# Editing an antibody Fv against a DUF4326 protein

The target is a DUF4326 domain-containing protein from leotiomyceta.

Target sequence: MSVVNWKTSPFEVYIGRHVPDGPSNVAPEACIYGNPFVLNDVDDPVERAQVIGAYEKWLLSPEQRGLVERAKRELPGKVLGCWCKPKNCHGDVLLRVAMESDETTEKKRVEMGVV

Starting Fv, with heavy (HC) and light (LC) chains each numbered sequentially: VH: EVKLHQSGAELVNPGASVKISCKAPGYTSNKYPMEWVKQRPGHGLEWIGEILAAHNIINYNEKFKDKATFTADTSSNTAYMQLSSLTSDDSAVYYCAKNPEFYWGQGTTVTVSS VL: DIELTQSPSSMYASLGERVTITCKASQDASGLLNWFQQKPGKSPKTLIYHADNLMDGVPSRFSGSGSGQDYSLIISSLEFEDMGIYYCLQIYEPPDTFGGGTKLELK

This is the structural model for those sequences.
Amino acid sequence: MSVVNWKTSPFEVYIGRHVPDGPSNVAPEACIYGNPFVLNDVDDPVERAQVIGAYEKWLLSPEQRGLVERAKRELPGKVLGCWCKPKNCHGDVLLRVAMESDETTEKKRVEMGVV
Amino acid sequence: EVKLHQSGAELVNPGASVKISCKAPGYTSNKYPMEWVKQRPGHGLEWIGEILAAHNIINYNEKFKDKATFTADTSSNTAYMQLSSLTSDDSAVYYCAKNPEFYWGQGTTVTVSS
Amino acid sequence: DIELTQSPSSMYASLGERVTITCKASQDASGLLNWFQQKPGKSPKTLIYHADNLMDGVPSRFSGSGSGQDYSLIISSLEFEDMGIYYCLQIYEPPDTFGGGTKLELK
């Protein structure tokens, strides 16, 4: 299971976001794993880390339990396509959450205060 | 060496449409996106957009989203760009290019008569 | 949008000379920067893809380097057939954008 740039490598699952007025017109139902948090300064590694952290907190919140269950069922063994690579991105979080046990994920939720 | 083959030159009337084809070798056709580029004297090179048909990913430059329409036929390894409502500003050489190495087609000249 | 600034816009060089062309991106392009050559009346020909990968069939006197915002194309020893216009292109962040070109002429 890996995260690649969709333009430079073959992939199986798109993990970018839907942006109606943006550069991508991928249907919303194909964008369920997208990062809802916008990076304003693409060259700022501190902001990038903060946006990725916000994604993890969002993903692990109660409202995304169904999405996490889907990710753990569907994503193991898949190549995930994003826009961000080779930079760090939300795909790295998604990969880790999909591959870890439910017990590990629940411990993270408690530690993060989302439950 | 990868060769992309584009359809031939077009001379068309204003208001018409034209459809340009770009055939890629079969072993690369559906794994990587096809790019479309416009070149005119005085305007440089302009990215029109891209298509990866296998995943239904189609991205247009905002400037061209009402001008260009991308389609593909994966069984024939051919991508298409349709240009609609042609004006003299659409007279240009149009290129396809194929990722990941960005191999270029030979170009298709479109001339919109005045 | 990532804006690419090429330098120089034109230059004269002698056979055998080392030539360096630069491309500065307004934002980090993460190495997804291509170099291509275009001769009059011909289609473009990619020389270097993803900053430093030499295309098959391109002479080894061509090389690319750089990361982040700063990229270079180097011709180690200029040959007559290297005359033409050189462009950089970033494909990292849509819209894909092109440099303004560098016209390389024999001195």

All structures and outcomes here are model predictions, not experimental measurements.

## CDR-L3, CDR-H3 and the target's lysines

With HC I58W and LC Y92E, the first variant is a comparable predicted binder to the start, so neither edit is kept. LC Tyr92 lies against target Cys84 and Lys87 and hydrogen-bonds to the Cys84 backbone. Glutamate trades this for a salt bridge to Lys87. HC Trp58 and Tyr60 form backbone hydrogen bonds with target Asn25 and Pro23, which may help offset the lost ring.

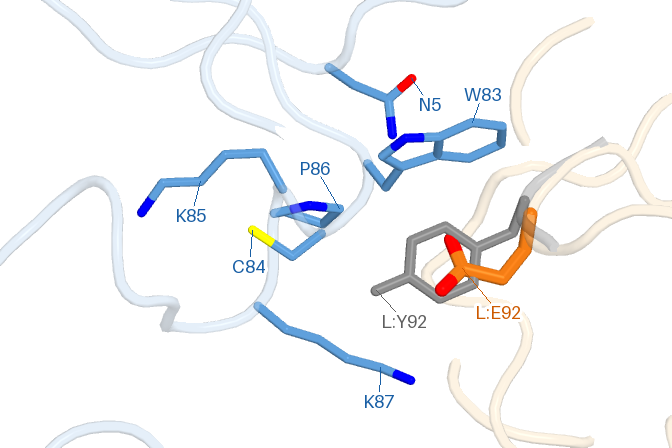
LC Y92E near target Cys84 and Lys87, with the old side chain gray, the new one orange and the target blue. Dashes in these pictures mark polar contacts in a single prediction; the discussion ignores those that don't recur across predictions.

HC N99L with LC S30A gives a better predicted binder, and both edits carry forward. HC Asn99 only grazes target Lys7, whereas leucine packs against it, plausibly suiting the lysine's hydrocarbon stem. LC Ala30 still meets target Pro86. The gain comes despite HC Glu35 losing its salt bridge to target Lys7.

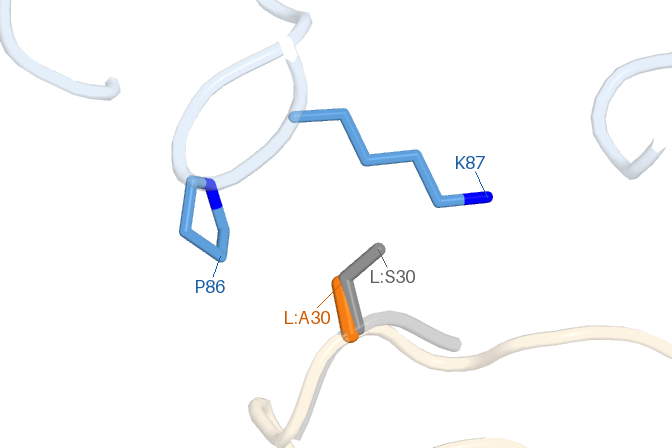
LC S30A beside target Pro86 and Lys87.

Adding LC Y92W and P94N makes neither a better nor a poorer predicted binder, and both are dropped. Tryptophan reaches target Pro86 but loses the Cys84 hydrogen bond, while LC Asn94 gains one to target Lys7. These changes may roughly cancel.

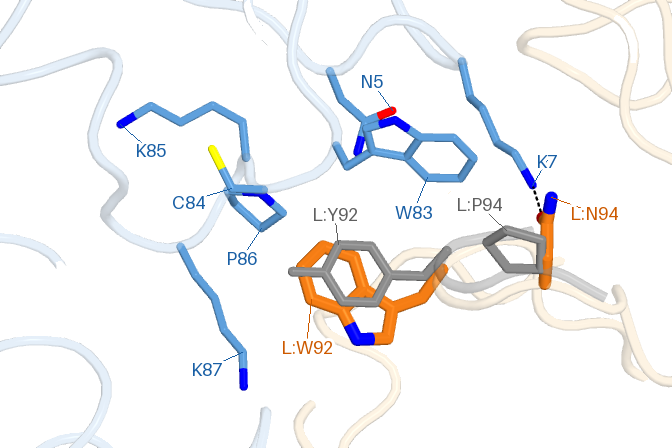
LC Y92W and P94N with target Lys7, Trp83, Cys84 and Pro86.

The LC Y92D and E93K variant is a poorer predicted binder than the best design so far. Aspartate gives up the tyrosine's contacts and only brushes target Trp83. LC Lys93 touches target Val42 but brings a positive charge close to target Lys87, so either edit could hurt.

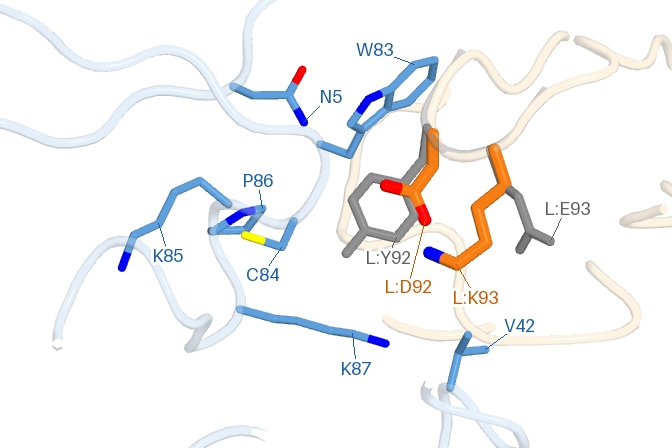
LC Y92D and E93K near target Val42, Trp83 and Lys87.

Combining HC L52N and L99A with LC D28N and I91V yields a far poorer predicted binder. No reliable pose emerges, so only the old contacts offer clues. The two leucines cover target Trp6, Phe11 and Lys7, and LC Asp28 pairs with target Lys87. Removing hydrophobic surface and a salt bridge together may be too much.

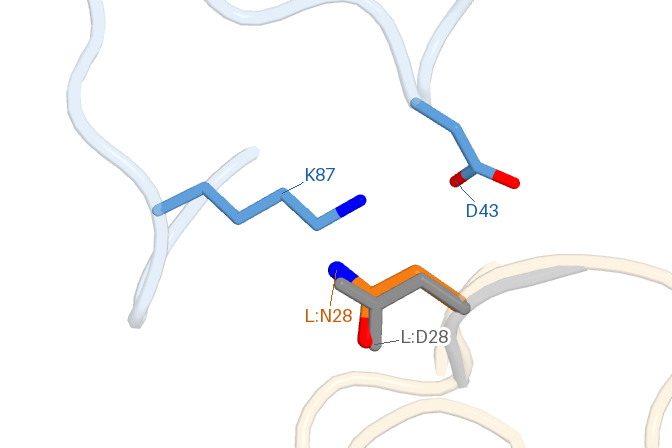
LC D28N by target Asp43 and Lys87, overlaid on the earlier design's pose.

## Around target Trp6, Thr8 and Asp43

HC E50T plus LC Q27R is a better predicted binder and becomes the best design so far. Threonine keeps the contact with target Trp6 but gives up a salt bridge to Lys7, while HC Glu35 regains its own. With LC Asp96 also there, that lysine may not need a third acid. LC Arg27 rests on target Asp43, where glutamine met Val42.

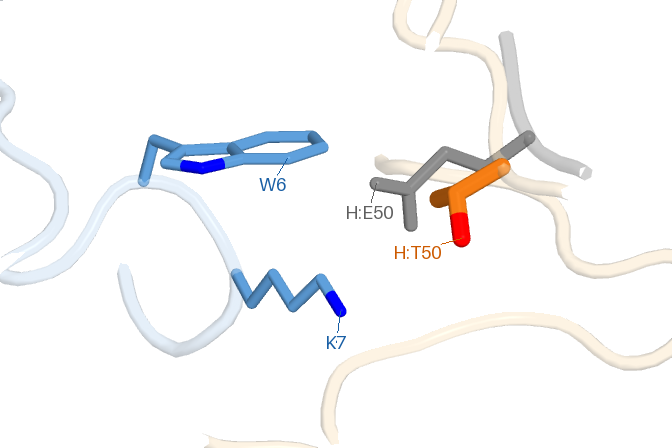
HC E50T next to target Trp6 and Lys7.

HC N30S and LC Y92W produce a similar predicted binder and are not retained. HC position 30 has no lasting target contact either way. The larger ring adds target Val42 and Pro86 but again lacks the Cys84 hydrogen bond, apparently an even trade.

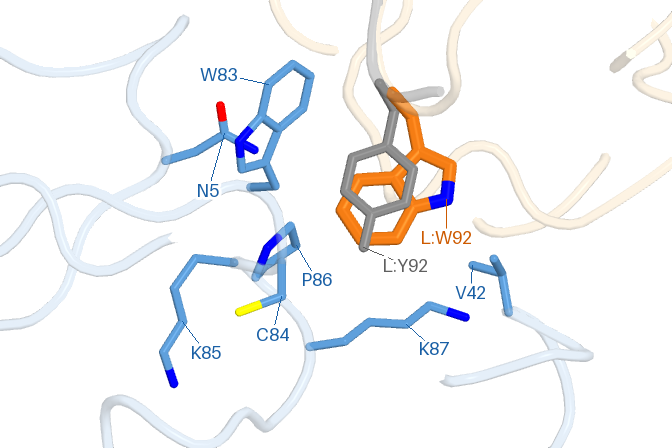
LC Y92W among target Val42, Cys84, Pro86 and Lys87.

With HC Y32F and LC L32G, the Fv is a poorer predicted binder. HC Tyr32 touches target Pro10 and LC Leu32 touches target Thr8, and neither replacement holds a steady contact. A new salt bridge from LC Arg27 to target Asp43 seems not to repay the lost packing.

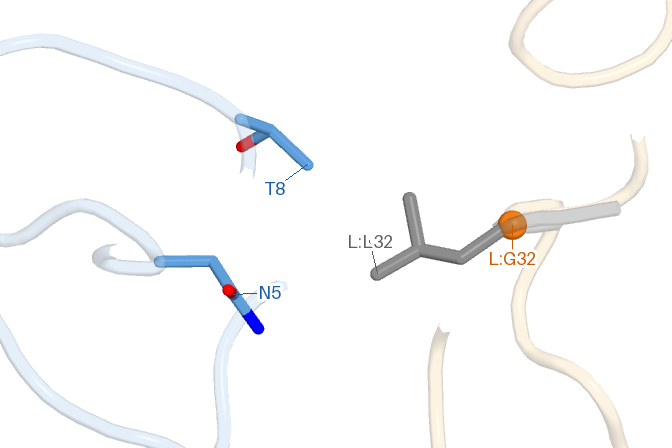
LC L32G near target Asn5 and Thr8.

LC R27Q with A30D makes a poorer predicted binder. Glutamine still meets target Asp43, and aspartate keeps Pro86 while adding a salt bridge to target Lys87. The contacts do not explain the decline.

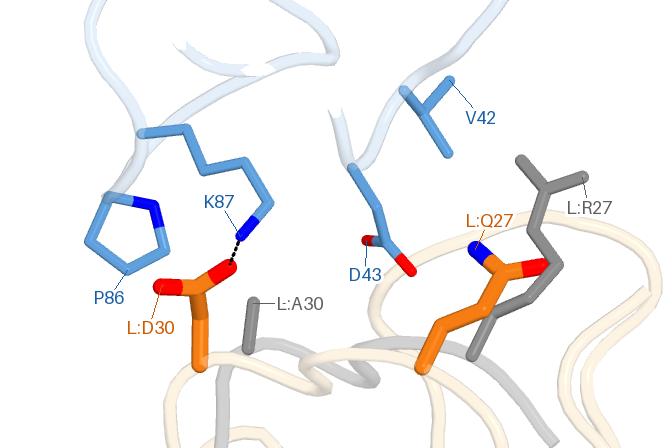
LC A30D and R27Q with target Asp43, Pro86 and Lys87.

A variant carrying HC P100Y and LC H50T, I91L and P94D is a much poorer predicted binder, and it cannot be placed with confidence. Beforehand, HC Pro100 and LC His50 contact target Thr8, the LC Ile91 backbone bonds to target Lys7, and LC Pro94 sits on target Trp83. Replacing two prolines may loosen both CDR3 loops.

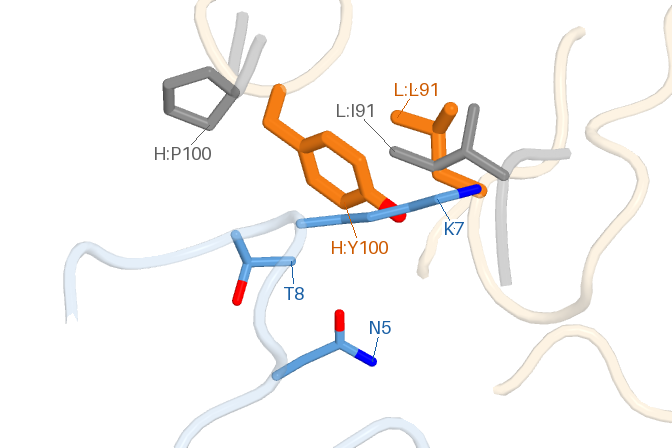
HC P100Y and LC I91L near target Lys7 and Thr8, overlaid on the earlier design's pose.

## The light chain and the target's Trp83 to Lys87 loop

Pairing HC K31L with LC Y92D gives a poorer predicted binder. HC position 31 makes no steady contact before or after. LC Asp92 forms a salt bridge to target Lys87, but LC Asp28 loses its own, so the ring's packing and hydrogen bond appear to be spent on merely moving a charge pair.

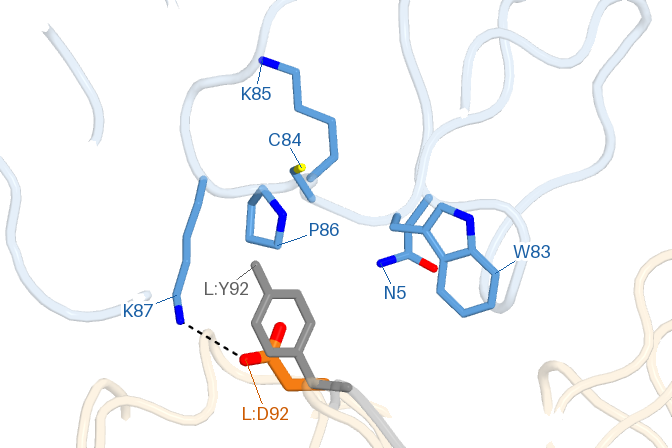
LC Y92D beside target Cys84 and Lys87.

HC A54L together with LC R27G, Y92W and E93G is a better predicted binder, and all four edits are kept. This time LC Trp92 both packs against target Val42 and Lys87 and hydrogen-bonds to the Cys84 backbone. LC Asp28 gains backbone hydrogen bonds to target Asp43 and Lys87. The other edited residues make little or no contact. The glycines may let the loops settle, though no variant isolates that effect.

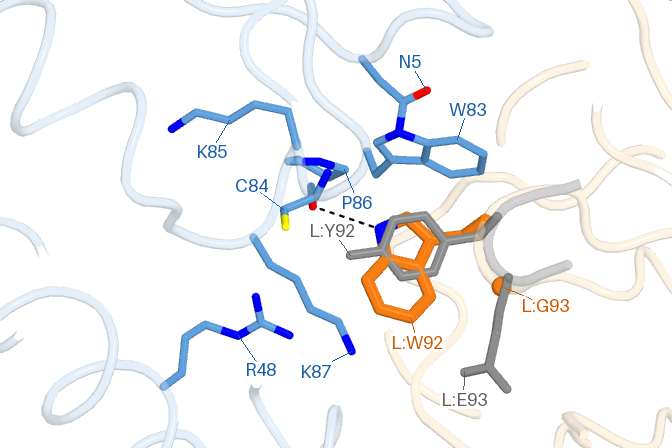
LC Y92W and E93G with target Arg48, Cys84 and Lys87.

LC L32I and P94L leave a poorer predicted binder than the best design so far. Isoleucine retains target Thr8 and Pro86, and LC Leu94 adds target Pro23 to its Trp83 contact. However, neighbors lose contacts with target Lys7 and Lys87, suggesting that the new shapes disturb the fit.

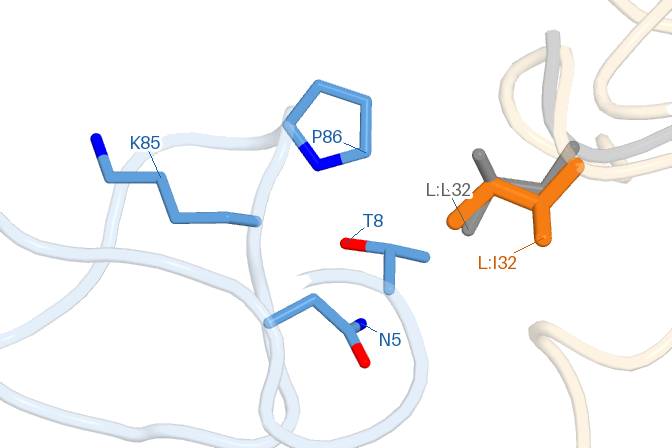
LC L32I near target Thr8 and Pro86.

HC H55Y and L99D with LC D28Y and W92E make a far poorer predicted binder, with no dependable pose. The edits replace the residues holding target Phe11, Lys7, Cys84 and Lys87. Probably too many anchors change at once, but blame cannot be divided among them.

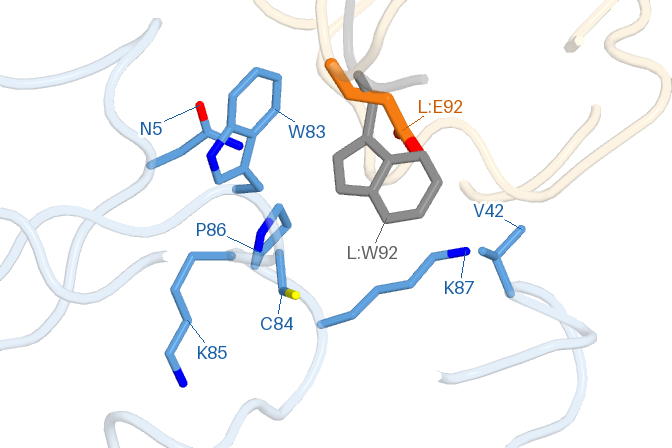
LC W92E by target Val42, Cys84 and Lys87, overlaid on the earlier design's pose.

## Where the chains meet target Lys7, Thr8 and Pro86

The variant with HC I58L and L99W plus LC L32G and D96L is a much poorer predicted binder. Its pose is uncertain. The edits remove the LC Asp96 charge that pairs with target Lys7 and the leucine covering target Thr8 and Pro86. A bulky HC Trp99 might also crowd that lysine.

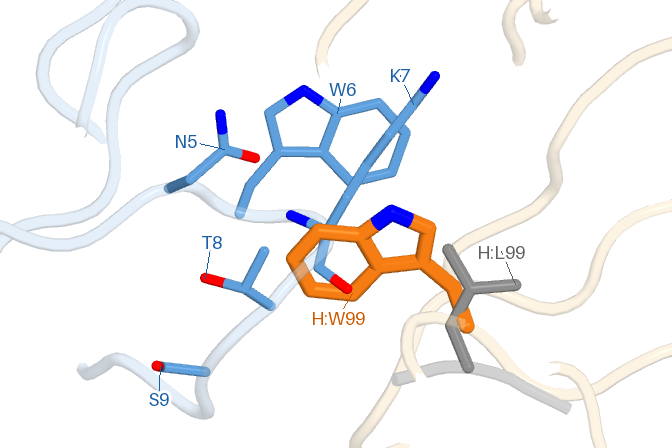
HC L99W near target Trp6, Lys7 and Thr8, overlaid on the earlier design's pose.

HC N30L and A53P with LC G27Q and W92D result in a poorer predicted binder. Neither HC position holds the target, and LC Gln27 meets target Asp43. Once more, LC Asp92 pairs with target Lys87 while LC Asp28 stops doing so, and losing the ring's contacts is a likely cost.

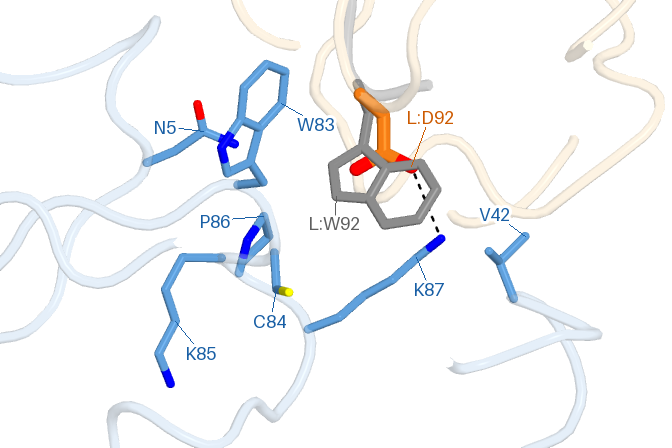
LC W92D among target Val42, Cys84 and Lys87.

With LC A30L and L32A, the design is a far poorer predicted binder. LC Leu30 meets target Pro86 and Lys87 just as alanine does, but LC Ala32 no longer reaches target Thr8 or Pro86. LC Asp28 also loses both backbone hydrogen bonds. Bulk at LC position 30 apparently cannot stand in for bulk at 32.

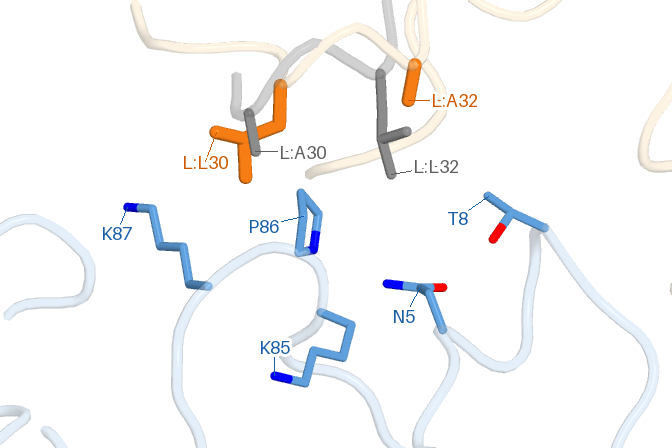
LC A30L and L32A with target Thr8, Pro86 and Lys87.

## The interface as a whole

The best design overall carries HC E50T, A54L and N99L with LC Q27G, S30A, Y92W and E93G. It is a far better predicted binder than the start, with an interface modelled at moderate confidence.

Final sequence: VH: EVKLHQSGAELVNPGASVKISCKAPGYTSNKYPMEWVKQRPGHGLEWIGTILALHNIINYNEKFKDKATFTADTSSNTAYMQLSSLTSDDSAVYYCAKLPEFYWGQGTTVTVSS VL: DIELTQSPSSMYASLGERVTITCKASGDAAGLLNWFQQKPGKSPKTLIYHADNLMDGVPSRFSGSGSGQDYSLIISSLEFEDMGIYYCLQIWGPPDTFGGGTKLELK

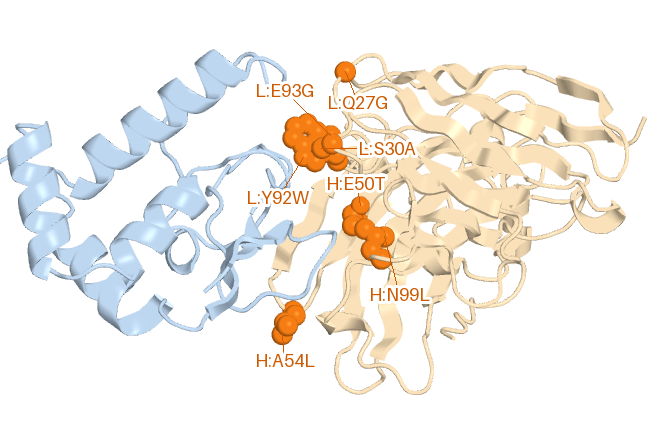
The final complex, with the target pale blue, the binder pale orange and side chains that differ from the start as orange spheres.

Because every variant combines edits, preferences at single positions are inferences. The predictions favor giving target Lys7 and Lys87 both a charge partner and nonpolar cover: LC Asp96 and HC Leu99 for the first, and LC Asp28, Ala30 and Trp92 for the second. LC position 92 does best with an aromatic ring that also hydrogen-bonds to the target Cys84 backbone, and tryptophan comes out ahead only in the variant with glycines at LC 27 and 93.

They also favor keeping LC Leu32 on target Thr8 and Pro86, LC Pro94 on target Trp83, and a small neutral residue at HC 50. HC Pro33, Leu52 and Ile57 supply nonpolar packing around target Trp6, and HC His55 holds target Phe11.

The changes to avoid, by these predictions, are aspartate at LC 30 or 92, a smaller side chain at LC 32, and replacing several anchors together. On this surface, a new salt bridge does not by itself signal a better predicted binder.